# Reading a nanobody interface, edit by edit

The target is a DUF1818 domain-containing protein from Cyanophyceae, possibly just one domain of it, and the binder is a 121-residue nanobody.

Target sequence: MGRSLKKGTGWRLGWDPDPTRTFQGLVGADDWAVELTAAEFEDFCRLLVQLADTVGSIASELMPEERIAIEAESDLVWLEIEGFPTRYSLRLLVLTQRNIEGNWQPEAVQQLVQCSHIFHKSHELPL

Starting nanobody: QVQLQESGGGLVQAGGSLRLSCAASGRIDDSIVLGWFRQAPGTEREFVAAIIWENLIKYYADSVKGRFTISIDKAKNTVYLQMNSLKPEDTAVYYCAAADLKDGSLTWEYWGQGTQVTVSS

A model of the two together, with the target as the first chain:
């Protein structure tokens, strides 16, 4: 088992399966990255998948010009997506004592959702 | 079967706050979504905010984001809409509504009778 890093345009995700590490996860964009505990990273992936599913469920009920803001929260992280059902940005707040935040442009979010879904399902980043 | 009763409407000055409540009775399961809509005279009903019962995911119309907060108290089967920084454009009848999110479909089937909110300048 070893560390993995997956990246694309405007995003990065990292995972270290070693359970003795304080920070097993990494999330970021091209110009920033933050380390996350395993629990924070797991919540990030789970909540992002939930947000994307929710957008899909409500999309047909929105007016054509209507922007949406959807937020999900656990004890550890807060996520918000904002924009249109087909194109939205993502914001992260880490709610622990570190008070870290991050954001992604809409171009990154669909691939982040895909990778987060795979991680939530298998506890591994796609290679 | 869900029955909904709104309360908390009234007259308030611009910049002020109001808290709307909606008591839900009947069967509330994990797939229920509770929400608020509003309708001003001569306009179509518009979405304001909603919350998913199971996981507390919230979503807001852009026009109210940052000013309005939706929440629930599961022990009381009540959904709230905290409205801050009110503007005259927020004047409307506010309706509580419920939908079932089963199978990824959203149909707003149950409605309250509405409560009037009037924001004076």
């Amino acid at each position: 088992m070893g560390r993995s890093l997956k990246k694309g345009t405007g995003w990065r995700l990292g995972w270290d399966p070693d359970p003795t590490r304080t920070f097993q996860g990494l999330v970021g964009a091209d110009d920033w990255a933050v380390e996350l505990t395993a629990a924070e990273f797991e919540d990030f992936c789970r909540l992002l998948v939930q947000l994307a599913d929710t957008v899909g469920s409500i999309a047909s009920e929105l007016m054509p010009e209507e922007r949406i803001a959807i937020e999900a929260e656990s004890d550890l992280v807060w996520l918000e997506i904002e924009g249109f059902p087909t194109r939205y940005s993502l914001r992260l707040l880490v709610l622990t004592q570190r008070n870290i935040e991050g954001n992604w442009q809409p171009e990154a979010v669909q691939q982040l959702v895909q990778c987060s879904h795979i991680f939530h399902k298998s506890h591994e980043l796609p290679l | 079967q869900v029955q909904l009763q709104e309360s908390g409407g009234g007259l308030v000055q611009a910049g002020g706050s109001l808290r709307l409540s909606c008591a839900a009775s009947g069967r509330i399961d994990d797939s229920i979504v509770l929400g608020w809509f509003r309708q001003a005279p001569g306009t179509e009903r518009e979405f304001v905010a909603a919350i998913i019962w199971e996981n507390l995911i919230k979503y807001y119309a852009d026009s109210v984001k940052g000013r309005f907060t939706i929440s629930i108290d599961k022990a009381k089967n009540t959904v709230y809409l905290q409205m801050n920084s009110l503007k005259p454009e927020d004047t409307a009848v506010y309706y509580c509504a419920a939908a079932d999110l089963k199978d990824g479909s959203l149909t707003w089937e149950y409605w309250g009778q509405g409560t009037q909110v009037t924001v004076s300048s």

The structures and effects described here all come from computer prediction, with no binding measured. Numbering runs sequentially along each chain, not by an antibody scheme.

The binder's CDR2 and adjoining framework lie along a target strand, where binder Lys58 and Tyr60 form backbone hydrogen bonds with target Glu71 and Ala69. Binder Asp62 makes a salt bridge to target Arg67, and binder Lys65 to target Glu80 and Glu82. CDR3 rests against target Ser57, Ile58 and Glu61, around the end of a helix.

Each mutant edits the reference, meaning the best binder so far, which is initially the starting design.

## N55D and Y59E

In CDR2, Asn55 grazes target Gln50, while Tyr59 packs against target Ile58 and Ile70. What if both become acidic?

The predicted effect is strongly negative, and no reliable pose emerges. A charge beside two isoleucines is probably costly, though either edit could be responsible.

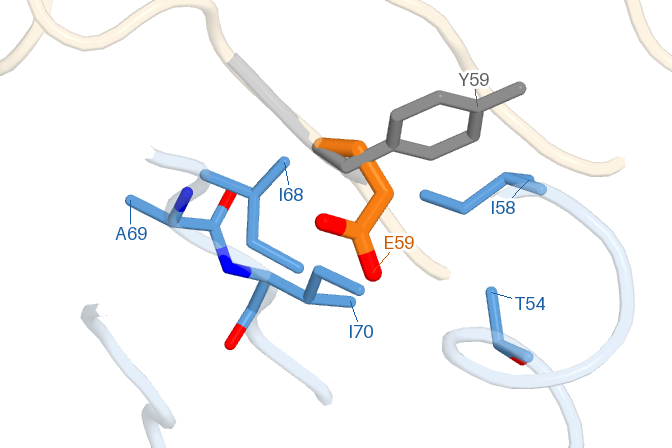
Y59E laid onto the reference pose near target Ile58 and Ile70, with the old side chain gray, the new one orange and the target blue. Dashes in these pictures mark polar contacts in a single prediction; only those that persist from model to model count as bonds in the text.

## I57P

Ile57 of CDR2 rests on target Gln50 and Ala72. How does proline fare here?

This mutant ranks far lower, with no trustworthy placement. Proline restricts the backbone and may distort the neighboring strand pairing.

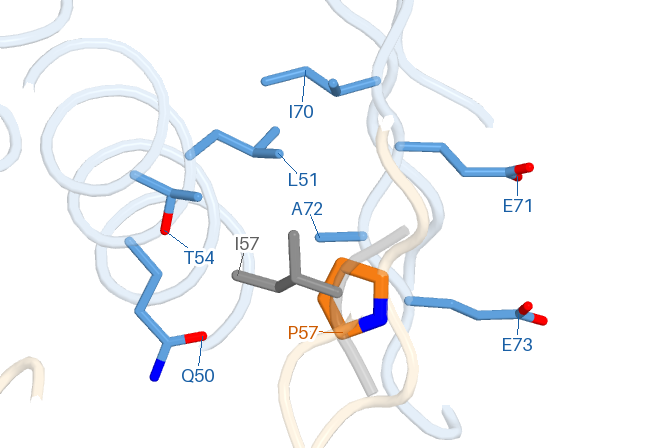
I57P near target Gln50 and Ala72.

## I57K

Can lysine take over the same contacts with target Gln50 and Ala72?

It is expected to be a much weaker binder, and its pose is uncertain. The site probably prefers nonpolar packing to a charge.

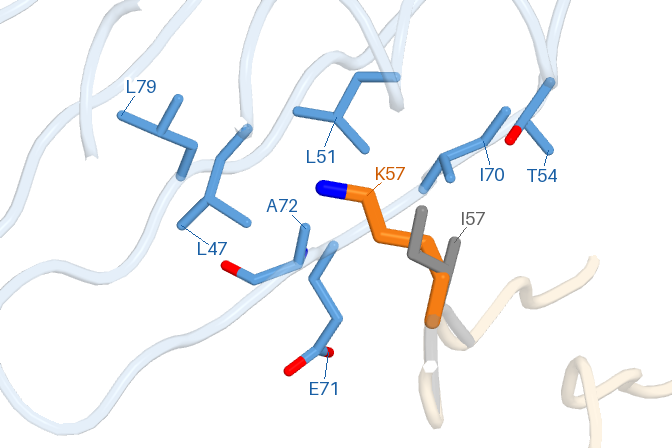
I57K laid onto the reference pose near target Leu51, Ile70 and Ala72.

## K58E and W108F

Lys58 of CDR2 packs against target Glu71 as well as pairing with its backbone; Trp108 of CDR3 has no steady contact. What follows from glutamate and phenylalanine?

The pair is predicted to impair binding severely, leaving no dependable pose. Repulsion from target Glu71 is plausible, but the edits cannot be separated.

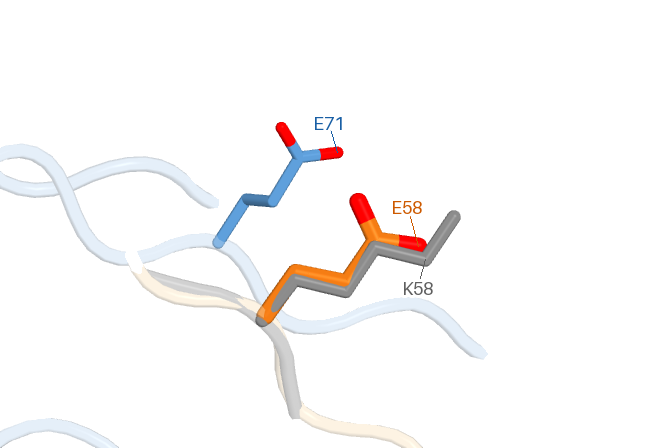
K58E laid onto the reference pose beside target Glu71.

## K58R and G104F

Here Lys58, beside target Glu71, becomes arginine, and CDR3's Gly104, which brushes target Ser57, becomes phenylalanine. How do they fare together?

The mutant ranks far lower and cannot be placed reliably. Keeping the positive charge is not enough; arginine's shape or crowding by the ring could be the obstacle.

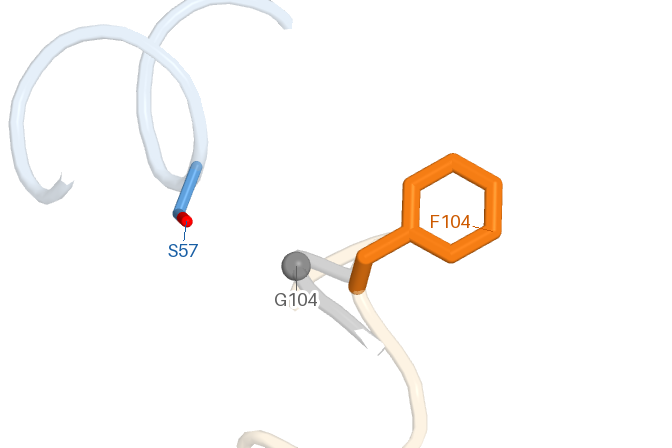
G104F laid onto the reference pose beside target Ser57.

## N55M and L101F

Asn55 skims target Gln50, and Leu101 of CDR3 leans on target Ser57. What do larger nonpolar side chains bring?

Predicted binding is essentially unchanged, so the reference stays. Met55 packs on target Gln50 and Phe101 on target Ser57, but binder Ile57 loses target Ala72, perhaps offsetting any gain.

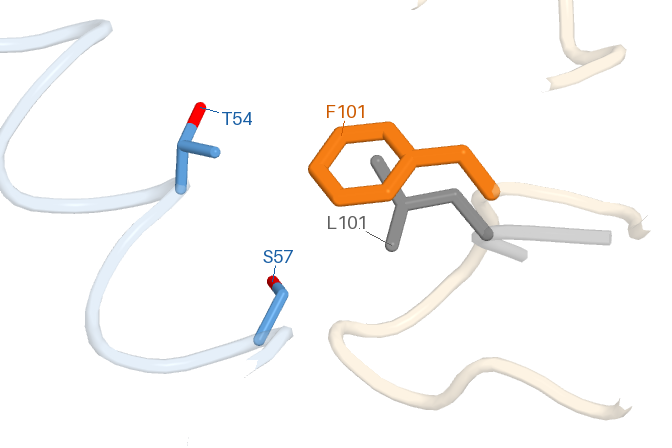
L101F near target Thr54 and Ser57.

## L56G

Leu56 of CDR2 makes no lasting contact with the target. Does its side chain matter?

Glycine is predicted to weaken binding greatly, and no clear pose remains. Contacts do not explain this; leucine may hold CDR2 in shape.

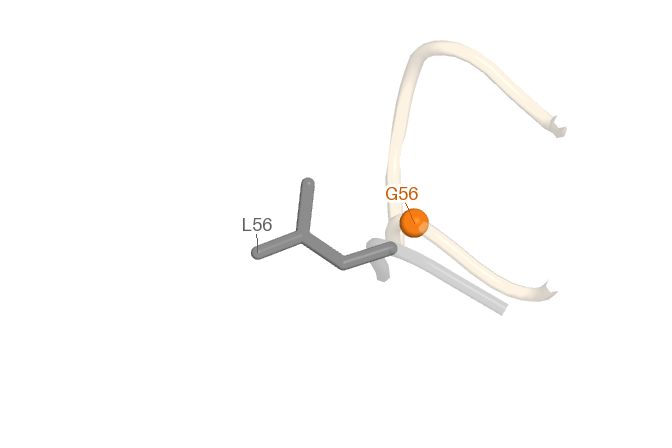
L56G, with no target residue close enough to draw.

## G104Y and L106I

In CDR3, Gly104 lightly touches target Ser57, and Leu106 packs on target Ile58 and Glu61. What happens with tyrosine and isoleucine?

The predicted effect is heavily negative, with the pose unresolved. A ring at 104 may crowd the helix, or isoleucine's earlier branching may spoil the fit.

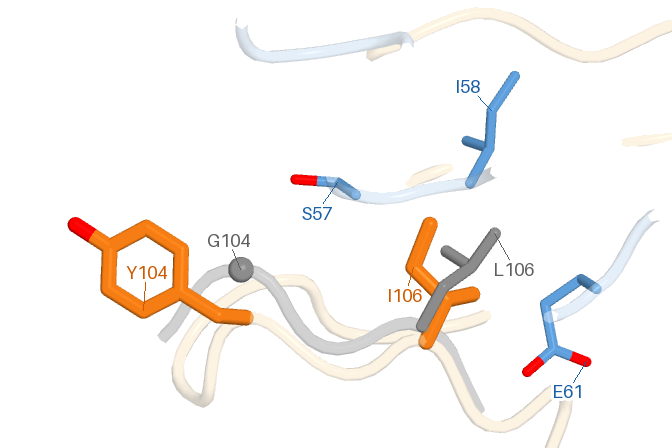
L106I and G104Y laid onto the reference pose near target Ser57, Ile58 and Glu61.

## K58Y

Lys58 lies against target Glu71. What does tyrosine do as the only edit?

This mutant is expected to be a far weaker binder and lacks a credible pose. Together with the other replacements, it suggests that lysine's slender shape and charge both suit this spot.

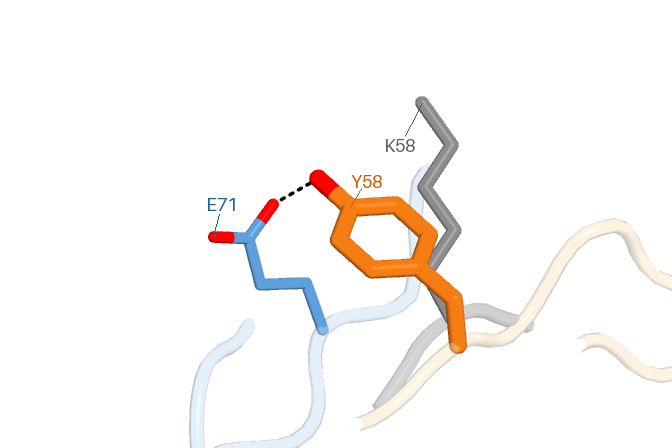
K58Y beside target Glu71.

## A99G

Ala99 of CDR3 has no steady target contact. What does removing its methyl group do?

The edit is predicted to strengthen binding greatly, and this mutant becomes the reference. Gly99 makes no steady contact either, but binder Gly104 and Leu106 now hydrogen-bond through their backbones to target Ser57. Binder Trp108 packs on target Glu61, while binder Leu101 eases off target Ser57. Glycine's flexibility probably lets the loop settle against the helix.

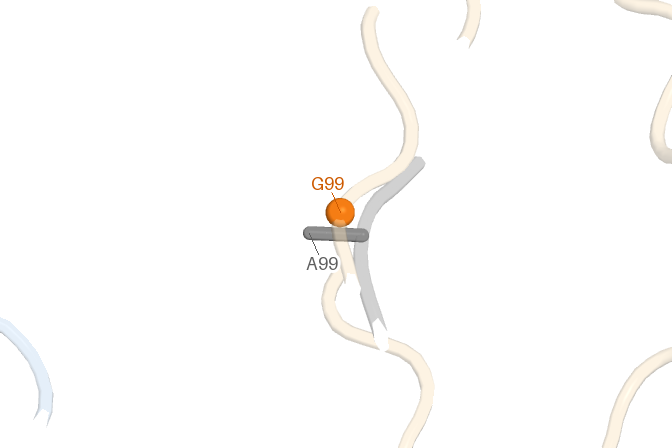
A99G, with no target residue near enough to draw.

## Y59S and L101G

Tyr59 covers target Ile58 and Ile70, and Leu101 now only grazes target Ser57. What if both shrink?

The mutant ranks lower. Ser59 hydrogen-bonds to the backbone of target Ala69, and Gly101 has no steady contact. The pose shifts: binder Ile57 gains target Leu51, Thr54 and Ile70, but binder Gly104 loses its hydrogen bond and the framework loses some packing. The gains apparently cannot replace what is lost.

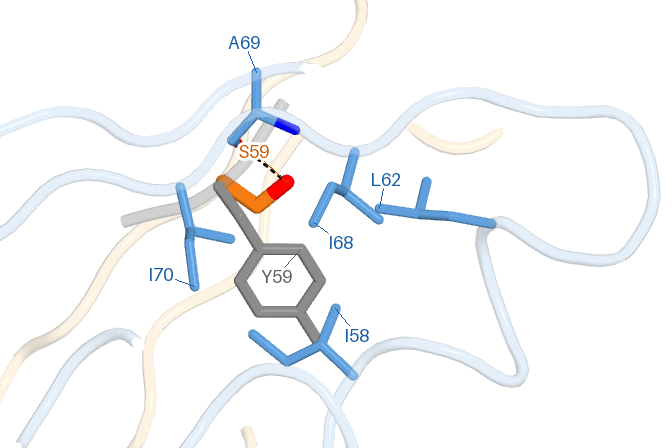
Y59S near target Ile58, Ala69 and Ile70.

## Y59S and G104L

Serine again replaces Tyr59 over the target's isoleucines, while leucine replaces Gly104, whose backbone bonds to target Ser57. How does this pairing compare with the reference?

It is predicted to impair binding sharply. Ser59 again bonds to target Ala69, but Leu104 merely brushes target Ser57. Despite new contacts elsewhere, the shifted pose loses the backbone bonds from binder Tyr60 to target Ala69 and binder Leu106 to target Ser57. Disturbing both patches probably explains the drop.

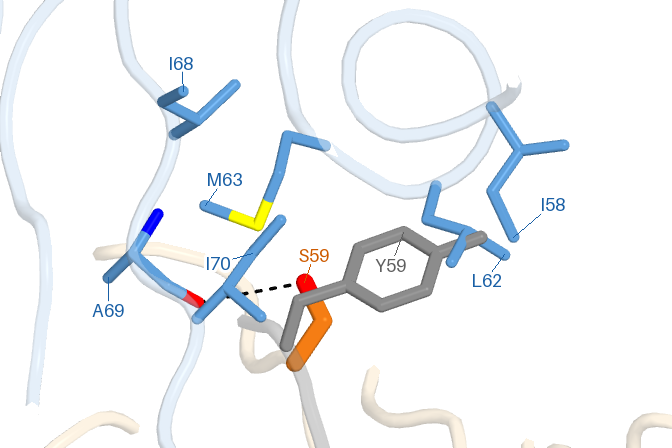
Y59S near target Ile58, Met63, Ala69 and Ile70.

## D100E

Asp100 of CDR3 has no regular contact with the target. Does a longer acid change anything?

The mutant ranks about level and is not kept. Glu100 also lacks steady contact, which may explain the tolerance, although binder Lys65 loses target Glu82 and binder Leu106 loses target Ile58.

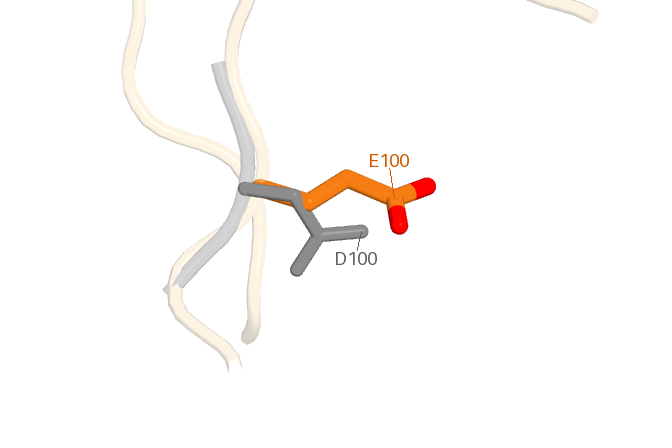
D100E, with no target residue in drawing range.

## N55Y

Asn55 only just reaches target Gln50. What does an aromatic ring do here?

The predicted effect is negative. Tyr55 does pack on target Gln50, so the contacts leave the decline unexplained. More contact need not mean a higher rank.

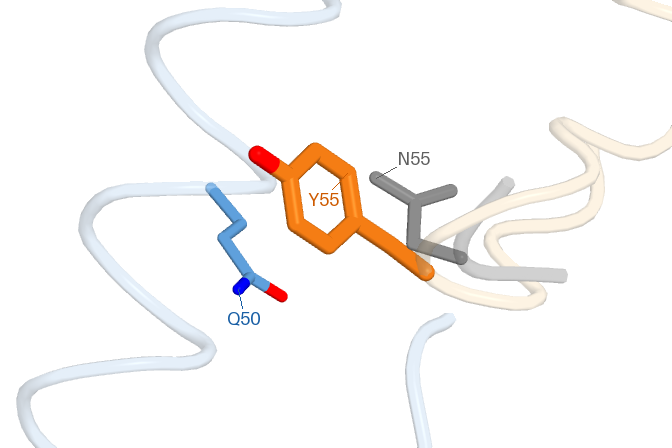
N55Y beside target Gln50.

## Y59N

Tyr59 sits on target Ile58 and Ile70. Can asparagine stand in for it?

This mutant is expected to be a much weaker binder, with no convincing pose. As a lone edit, it supports the inference that this nonpolar patch needs the ring's broad surface.

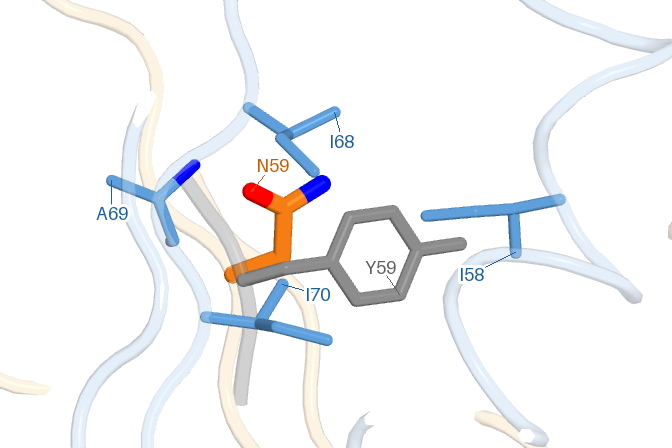
Y59N near target Ile58 and Ile70.

## I57F and W108H

Ile57 touches target Gln50 and Ala72, and Trp108 packs on target Glu61. What comes of phenylalanine and histidine?

The pair is predicted to weaken binding. Yet Phe57 adds target Leu47 and Leu51, His108 hydrogen-bonds to target Glu61, and binder Ser105 and Leu106 bond to target Ser60. These contacts do not account for the result; strain or the loss of tryptophan's bulk might.

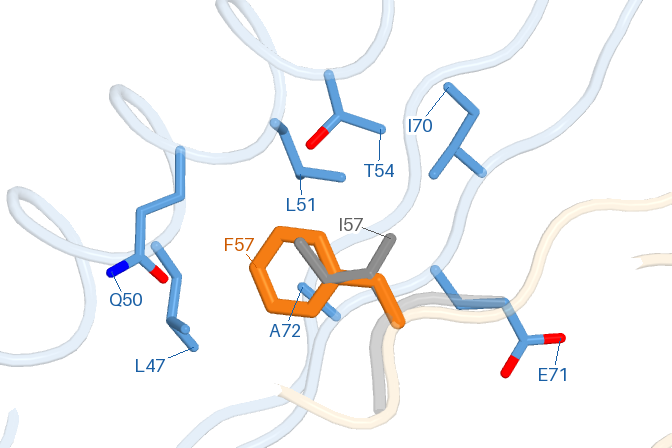
I57F near target Leu47, Gln50, Leu51 and Ala72.

## L101I and S105R

In CDR3, Leu101 grazes target Ser57, and Ser105 skims target Ser57 and Ser60. How do isoleucine and arginine fare?

They are predicted to improve binding, and both are kept. Ile101 packs on target Ser57, and Arg105 hydrogen-bonds to target Ser60. Isoleucine's shape and arginine's reach may suit this polar helix end, though neither is tested alone.

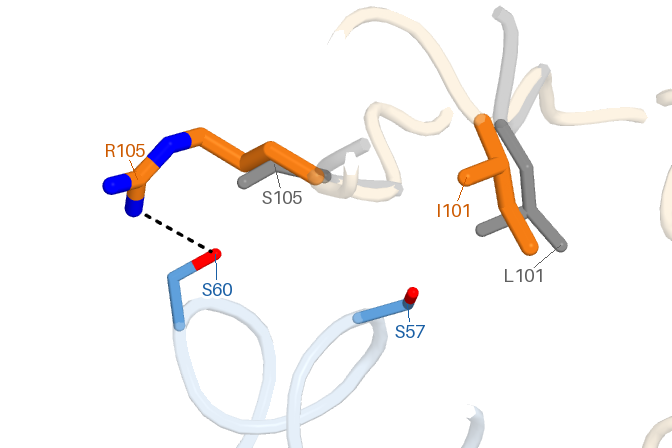
S105R and L101I near target Ser57 and Ser60.

## The resulting design

The best design carries A99G, L101I and S105R. It ranks far higher than the start, and its interface is predicted with confidence.

Final nanobody: QVQLQESGGGLVQAGGSLRLSCAASGRIDDSIVLGWFRQAPGTEREFVAAIIWENLIKYYADSVKGRFTISIDKAKNTVYLQMNSLKPEDTAVYYCAAGDIKDGRLTWEYWGQGTQVTVSS

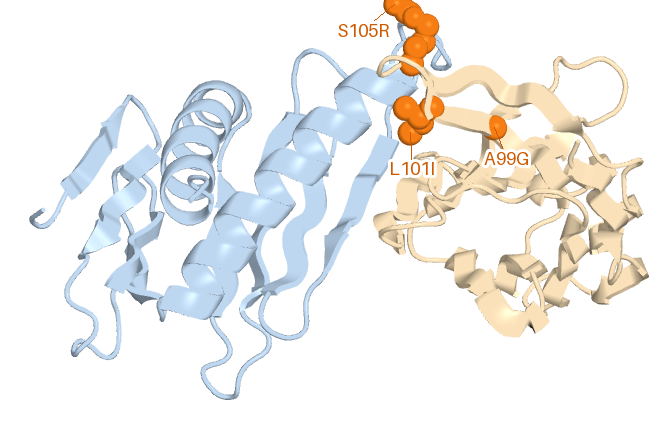
The final complex, with the target pale blue, the binder pale orange and the changed side chains as orange spheres.

## What this target wants

Along the target strand, the predictions favor backbone pairing through binder Lys58 and Tyr60, with lysine retained beside target Glu71. They favor aliphatic Ile57 against target Gln50 and Ala72, aromatic Tyr59 over target Ile58 and Ile70, and Leu56 as likely loop support. Binder Lys65 complements target Glu80 and Glu82, though it is never varied.

At the helix end, they favor a CDR3 with glycine at 99, whose backbone bonds to target Ser57 through Gly104 and Leu106. Binder Ile101, Leu106 and Trp108 provide packing, and Arg105 reaches target Ser60.

They disfavor proline or lysine at binder position 57, small polar or acidic residues at 59, and tyrosine at 55 or 58. Bulk at 104 also looks risky, although it is only tried alongside other edits.